The target is XamI, a restriction endonuclease from Actinomycetes, shown here with a sequence that may cover only one domain: MLGSRKADIVVGLWDDRVLAIECKVSNSKVNSVKRIKNDAAVKARSWIQEFGTQLIVPAAVISGVFHPPNLLSAQADGLTIWWAHDLDQMVDWIRRTGG

The starting design is a 126-residue nanobody: QVQLQESGGGLVQAGGSLRLSCAASGGTSSLQLMAWFRQAPGKAREFAAGISRNGGFIDYEDSVKGRFTISRDNAKNTMYLQMNSLKPEDTAVYYCAANRRGEIVIIGDPSSWKYWGKGTQVTVSS

Numbering runs sequentially along each chain, not by an antibody scheme. The nanobody's CDR3 lies along a target strand, where Gly102 and Val105 form backbone hydrogen bonds with the target's Gly12 and Val10, while Arg101 reaches the target's Trp14 and Asp16. From CDR1, Gln32 and Leu33 sit over the target's Gly12, and from CDR2, Asn54 and Phe57 meet its Asp16 and Val18.

All structures and outcomes here are computed rather than measured, with each effect reflecting how a predictive model judges the interface. Every candidate is built from, and compared with, the best design so far, called the reference. Substitutions are always in the nanobody and come in pairs, so their individual effects are uncertain.

The first candidate combines Ser52→Arg and Asp59→Ala in CDR2, where the original residues only graze the target's Val18 and Gly3, respectively. The modelled interface deteriorates sharply, and no reliable binding arrangement emerges. Arginine may be too large for the space beside the hydrophobic Val18, though there are no new contacts to check this against.

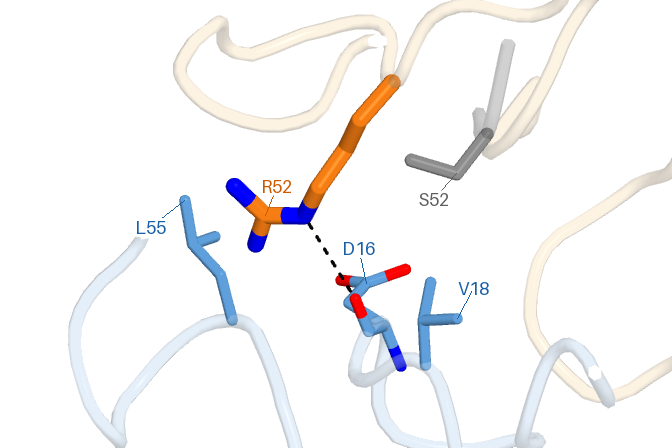
Ser52→Arg near the target's Asp16, Val18 and Leu55, with the old side chain in gray, the new one in orange and target residues in blue. In every panel, a dashed line is a polar contact in that particular model; a bond that most other predictions lack is treated as absent in the text.

In CDR3, Ile107→Leu changes a residue resting on the target's Val10, and Gly108→Glu changes one with no lasting contact. The pair is predicted to be neutral, so the reference stays. Leucine still covers Val10 and the glutamate finds no partner, suggesting that a similarly sized hydrophobic residue can serve at 107.

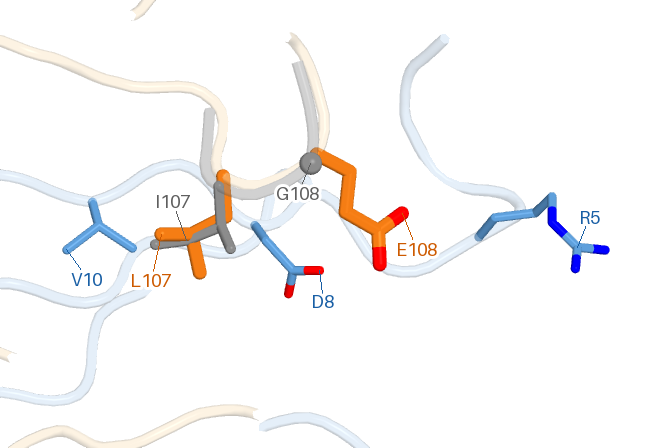
Ile107→Leu and Gly108→Glu with the target's Arg5, Asp8 and Val10.

Next come Arg101→Ser and Gly102→Pro. The arginine lies against the target's Trp14 and forms a salt bridge with Asp16, while the glycine bonds to the backbone of the target's Gly12. The calculation disfavors this candidate and cannot place it with confidence. Serine lacks arginine's reach and charge, and proline has no backbone NH to donate, so either could be responsible.

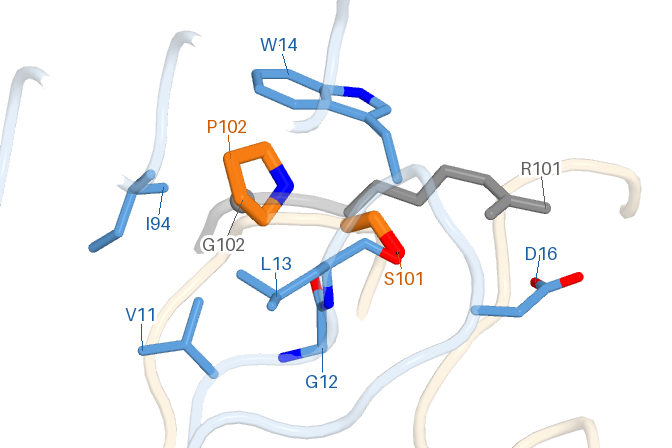
Arg101→Ser and Gly102→Pro with the target's Val11 to Trp14 and Asp16.

Gln32→Phe replaces a residue that covers the target's Gly12 and hydrogen-bonds to the backbone of Leu13 and Arg17. It is paired with Ile106→Thr, at a position that skims the target's Asp8 and Ile9. The modelled interface improves, and both substitutions enter the reference. Phe32 spreads across the target's Gly12, Asp16, Arg17 and Val18, while Thr106 stays peripheral. The nanobody's Asn54 also gains the target's Leu55, and Ile107 adds a backbone bond to the target's Asp8. A glycine leaves open space on a strand, and filling it with a flat ring plausibly outweighs the lost hydrogen bonds.

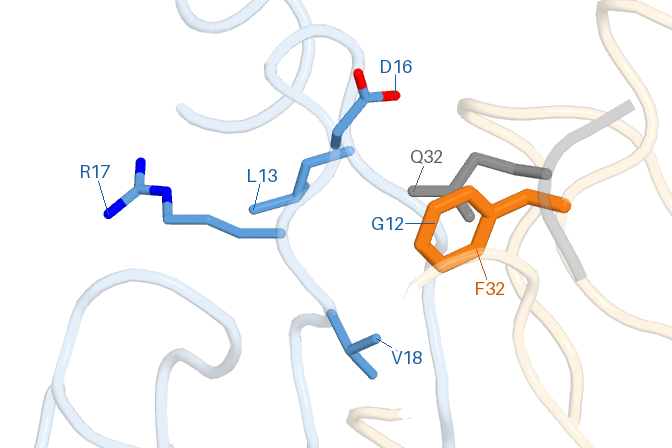
Gln32→Phe with the target's Gly12, Leu13, Asp16, Arg17 and Val18.

On either side of Phe32, Leu31→Ile alters a residue with no steady contact, and Leu33→Asn alters one that touches the target's Val10. This is predicted to be beneficial, and both are carried forward. Ile31 remains uninvolved and Asn33 keeps the Val10 contact, while Ser52, Val105 and Ile107 settle against the target's Val18, Val10 and Ala7, respectively. The gain may come from a closer overall fit, since the substituted residues themselves show nothing new.

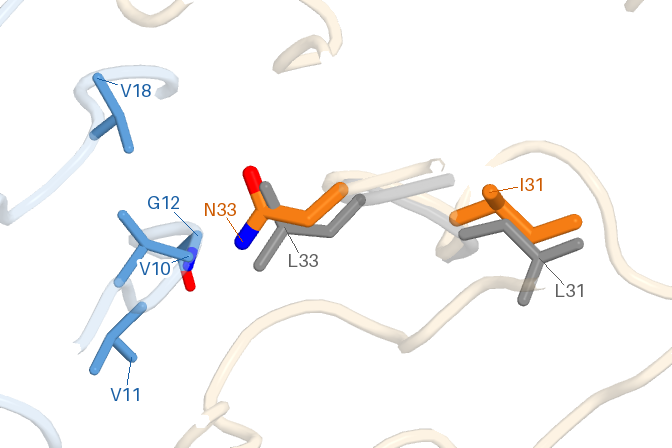
Leu33→Asn and Leu31→Ile with the target's Val10, Val11, Gly12 and Val18.

Asn33→Met and Arg101→Asn change the residue on the target's Val10 and the one spanning its Leu13, Trp14 and Asp16. The result is a poorer predicted binder and is set aside. Met33 loses Val10, and Asn101 keeps Trp14 but gives up the salt bridge. The nanobody shifts, and although its Arg53 takes over Asp16, Phe32, Ser52 and Asn54 each lose a contact, which may account for the decline.

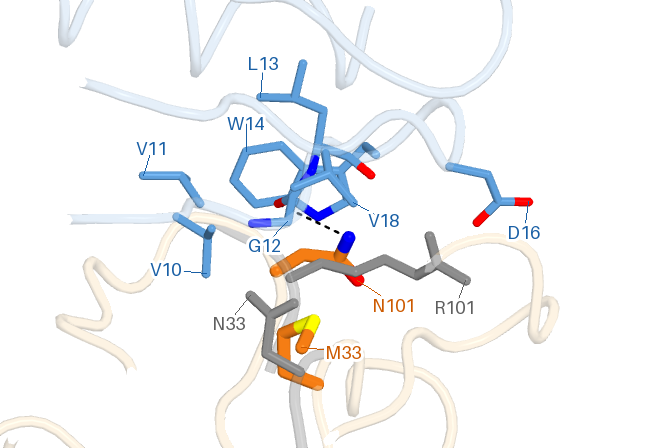
Arg101→Asn and Asn33→Met with the target's Val10 to Trp14, Asp16 and Val18.

Another candidate pairs Asn33→Asp with Ser52→Tyr, at residues touching the target's Val10 and Val18, respectively. It is strongly disfavored by the calculation. Asp33 merely brushes the target's Gly12, Tyr52 reaches its Leu2 and Val10, and in the shifted complex Phe32 loses Arg17 and Val18. A charge beside a hydrophobic patch is probably costly, and tyrosine, like arginine earlier, may crowd position 52.

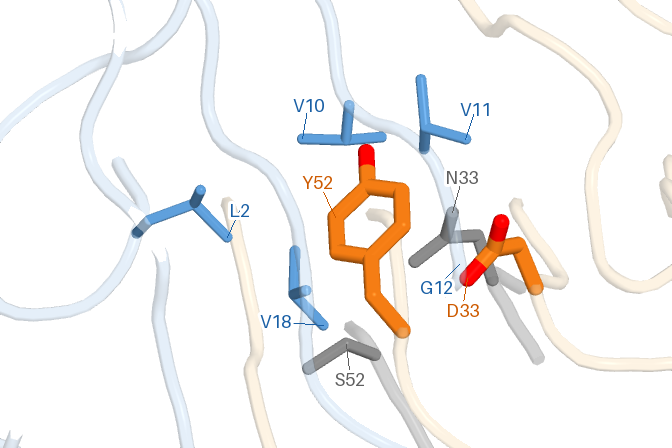
Asn33→Asp and Ser52→Tyr with the target's Leu2, Val10, Val11, Gly12 and Val18.

Gly102→Leu and Val105→Met involve two residues whose backbones pair with the target strand, at Gly12 and Val10. These substitutions are expected to hurt badly. Both backbone bonds survive and Leu102 adds contact with the target's Trp14, but the nanobody moves, and Phe32, Asn33 and Ser52 each lose a partner. Extra bulk along the paired strand may lever the other loops out of place.

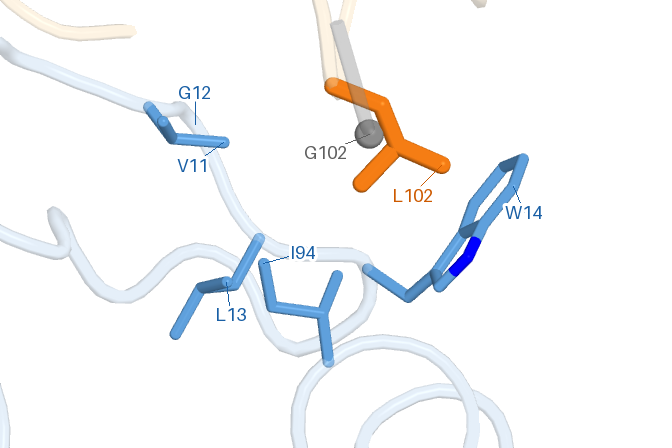
Gly102→Leu with the target's Val11 to Trp14 and Ile94.

Phe32→Tyr adds a hydroxyl to the ring over the target's Gly12 and Val18, while Gly102→Glu adds a side chain at the backbone link to Gly12. The modelled interface deteriorates. Tyr32 gains hydrogen bonds to the target backbone and Glu102 reaches the target's Trp14 and Ile94, while Ile107 loses Ala7. The contacts do not readily explain the outcome, although burying polar groups can cost more than their new bonds repay.

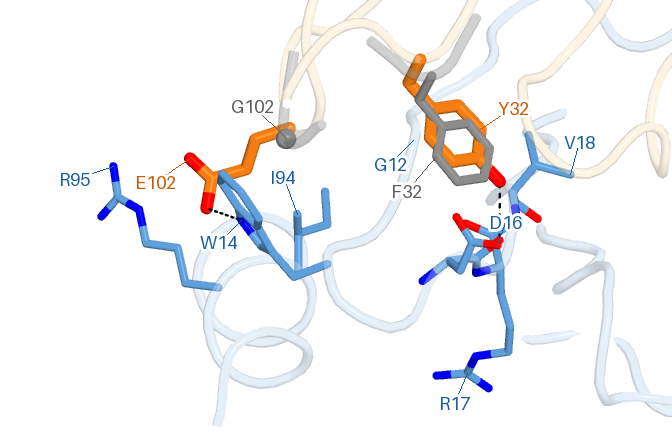
Phe32→Tyr and Gly102→Glu with the target's Gly12, Trp14, Asp16 to Val18 and Ile94.

The same two residues, both contacting the target's Gly12, now undergo Phe32→Trp and Gly102→Lys. This is predicted to be highly deleterious, and the model finds no dependable placement. Tryptophan may overfill its site, but every replacement of Gly102 has also accompanied a decline, so that position may have little tolerance for a side chain.

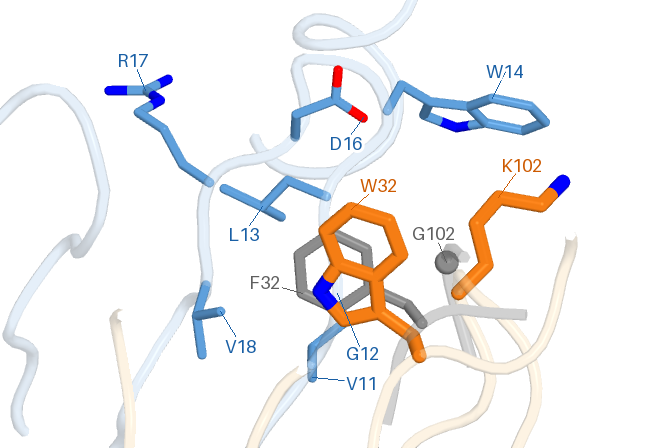
Phe32→Trp and Gly102→Lys with the target's Val11 to Trp14 and Asp16 to Val18.

Asp59→Ser changes a residue at the fringe of the target's Ser4 and Arg5, and Arg101→Lys changes the partner of its Trp14 and Asp16. The calculation sees essentially no difference, and the reference is retained. Ser59 stays marginal, while Lys101 preserves both the Trp14 contact and the salt bridge. A long, positively charged side chain appears able to stand in for arginine.

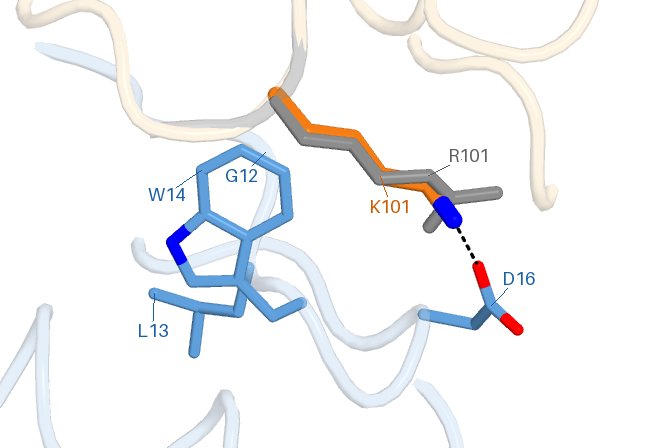
Arg101→Lys with the target's Gly12, Leu13, Trp14 and Asp16.

Val105→Phe and Ile107→Tyr introduce aromatic rings at two residues touching the target's Val10, with Ile107 also engaging Ala7 and Asp8. The candidate is a much poorer predicted binder. Phe105 holds on to Val10, but Tyr107 loses Ala7 and Asp8, including the backbone bond, and the nanobody is displaced. The rings seem too large to lie along this strand while CDR1 and CDR2 keep their places.

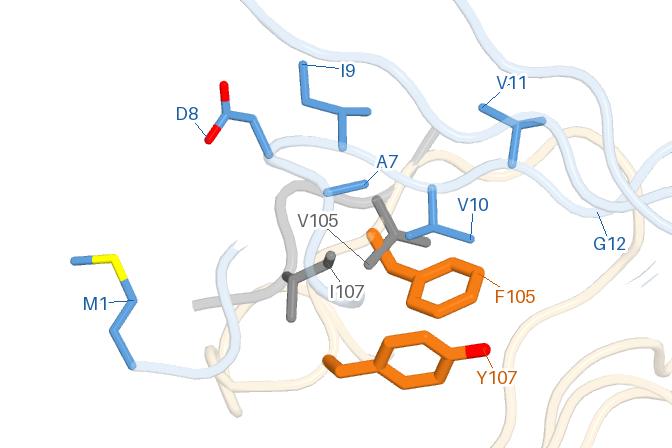
Ile107→Tyr and Val105→Phe with the target's Met1 and Ala7 to Gly12.

Asn54→Leu replaces a residue that hydrogen-bonds to the backbone of the target's Asp16 and Leu55, and Asp59→Asn neutralizes one lightly touching its Ser4 and Arg5. The pair is expected to hurt. Leu54 only leans against Asp16, Asn59 has no stable contact, and Phe32, Asn33 and Ser52 lose contacts too. Leucine's side chain cannot hydrogen-bond, so a link between two target segments is probably what is missed.

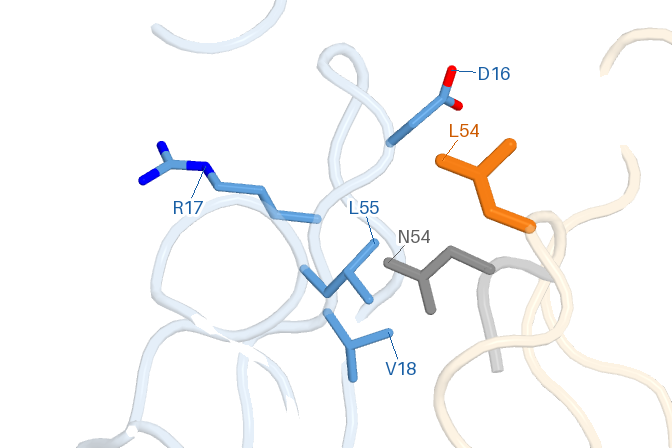
Asn54→Leu with the target's Asp16, Arg17, Val18 and Leu55.

With Asn33→Trp and Arg101→Trp, large rings replace the residue on the target's Val10 and the one engaging its Trp14 and Asp16. The predicted effect is neutral, and neither is adopted. Trp33 covers the target's Val10 and Val18, Trp101 meets its Leu13, Trp14 and Gly98, and Arg53 picks up Asp16 as the nanobody shifts. Similar rearrangements accompanied declines earlier, so the added aromatic surface may be compensating here.

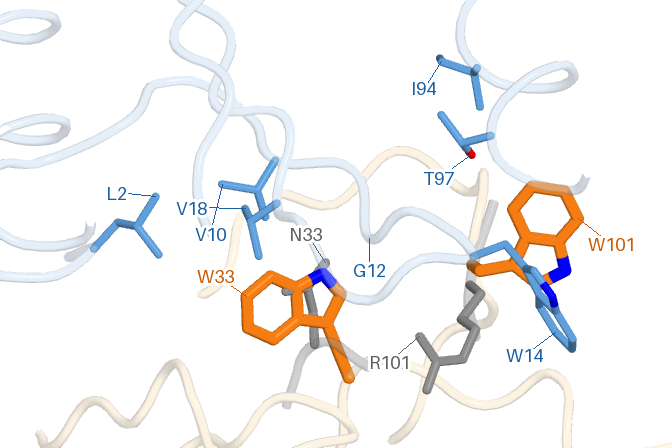
Arg101→Trp and Asn33→Trp with the target's Val10, Gly12, Trp14, Val18 and Ile94.

Asn54→Tyr revisits the link to the target's Asp16 and Leu55, together with Val105→Leu opposite its Val10. The modelled interface deteriorates markedly. Tyr54 touches Asp16 but makes neither hydrogen bond, and although Leu105 keeps its contacts, Asn33 loses Val10. Besides the missing bonds, size may matter, since leucine, methionine and phenylalanine at 105 all appear in strongly disfavored candidates.

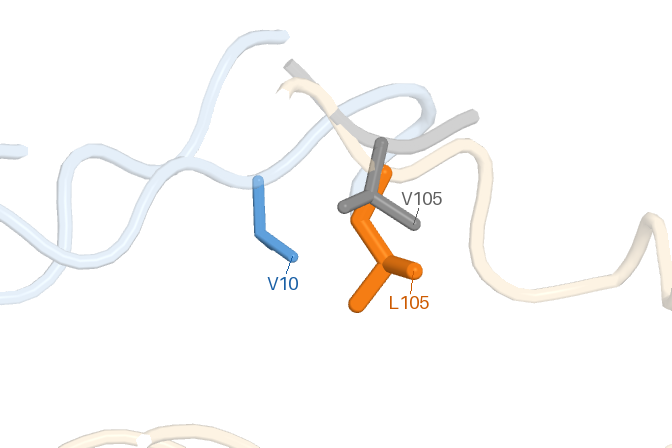
Val105→Leu with the target's Val10.

Asp59→Glu lengthens the acidic residue near the target's Ser4 and Arg5, while Ile104→Arg replaces one nestled against its Val11 and Ile94. The calculation heavily disfavors the pair and yields no trustworthy complex. Placing a charge between two hydrophobic side chains is the likelier problem, though the glutamate cannot be ruled out.

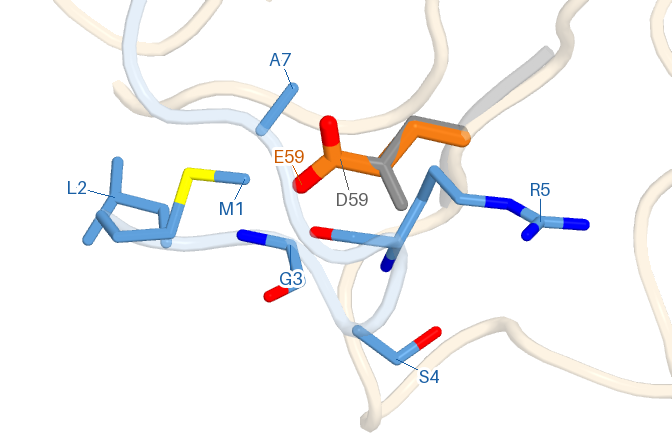
Asp59→Glu, with the variant laid onto the earlier design's pose, near the target's Met1 to Arg5 and Ala7.

Phe57→Ala removes a ring that touches the target's Arg5, Ala7, Val10 and Val18, and Gly108→Pro stiffens a position without steady contacts. This is predicted to be deleterious. Ala57 reaches only the target's Leu2, and Pro108 meets its Asp8, while Phe32, Asn33 and Ser52 each lose a contact. A methyl group probably cannot cover the largely hydrophobic patch that the ring occupied.

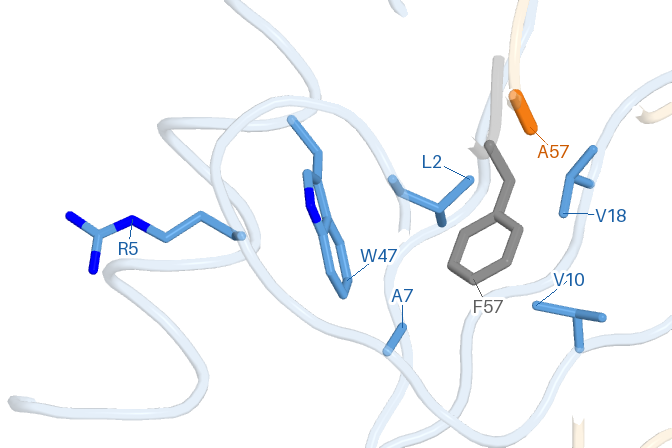
Phe57→Ala with the target's Leu2, Arg5, Ala7, Val10, Val18 and Trp47.

Gly56→Ala adds a methyl group where the nanobody just skirts the target's Val18, Phe51, Leu55 and Ile56. Alongside it, Val105→Thr changes the residue paired with the target's Val10. The candidate is a better predicted binder and becomes the reference. Ala56 fits against Phe51, Leu55 and Ile56, and its backbone hydrogen-bonds to the target's Trp47. Thr105, which shares valine's size and strand-favoring branched shape, keeps the same contacts. Filling a small hydrophobic gap is a plausible source of the gain, though threonine may contribute.

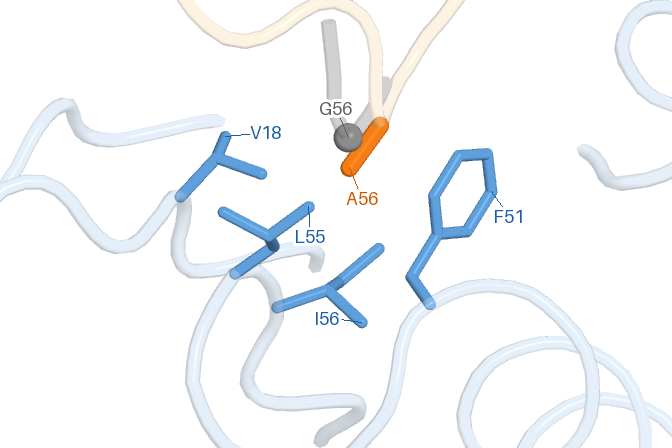
Gly56→Ala with the target's Val18, Phe51, Leu55 and Ile56.

Phe32→Gln and Ala56→Gly restore two starting residues, replacing the ring over the target's Gly12 and Asp16 to Val18 and the methyl against its Phe51, Leu55 and Ile56. The reversal is expected to hurt greatly. Gln32 retains only Gly12, Gly56 hardly reaches the target, and the links from the nanobody's Asp59 and Tyr60 to the target's Lys6 disappear. This supports the joint value of Phe32 and Ala56 without separating their contributions.

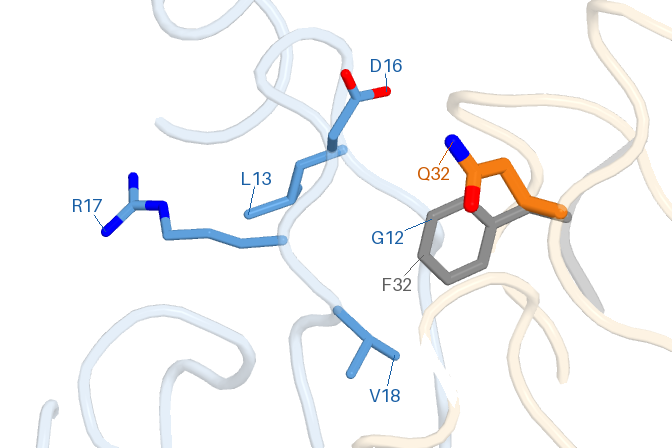
Phe32→Gln with the target's Gly12, Leu13, Asp16, Arg17 and Val18.

The best design overall therefore carries Leu31→Ile, Gln32→Phe, Leu33→Asn, Gly56→Ala, Val105→Thr and Ile106→Thr. It is a far better predicted binder than the starting design, with a confidently modelled interface: QVQLQESGGGLVQAGGSLRLSCAASGGTSSIFNMAWFRQAPGKAREFAAGISRNGAFIDYEDSVKGRFTISRDNAKNTMYLQMNSLKPEDTAVYYCAANRRGEITTIGDPSSWKYWGKGTQVTVSS

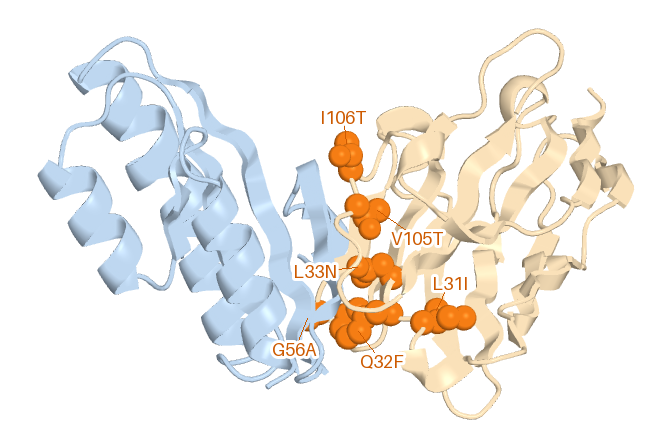
The whole final complex, with the target in pale blue, the nanobody in pale orange and side chains that differ from the start as orange spheres.

For this target, the predictions favor a CDR3 that pairs by its backbone with the target's Asp8, Val10 and Gly12. That suits glycine at nanobody position 102, a small branched residue such as threonine or valine at 105, and isoleucine or leucine at 107. Ile104 covers the target's Val11 and Ile94. Position 101 accommodates arginine or lysine against the target's Trp14 and Asp16, and tryptophan is tolerated there in a shifted arrangement alongside Trp33.

In the other loops, the favored design has phenylalanine at 32 over the target's Gly12, asparagine at 33, a small serine at 52, and asparagine at 54 to hydrogen-bond with the target backbone. Ala56 and Phe57 cover the hydrophobic surface running from the target's Val10 and Val18 to its Trp47 and Phe51. At the edge, Asp59 and the framework's Asp62 form salt bridges with the target's Lys6.

Although every inference rests on paired substitutions, the predictions argue against any side chain at 102, bulk at 52, 105 or 107, charge at 33 or 104, and loss of the amide at 54 or the ring at 57. They favor filling small gaps while leaving the strand pairing undisturbed.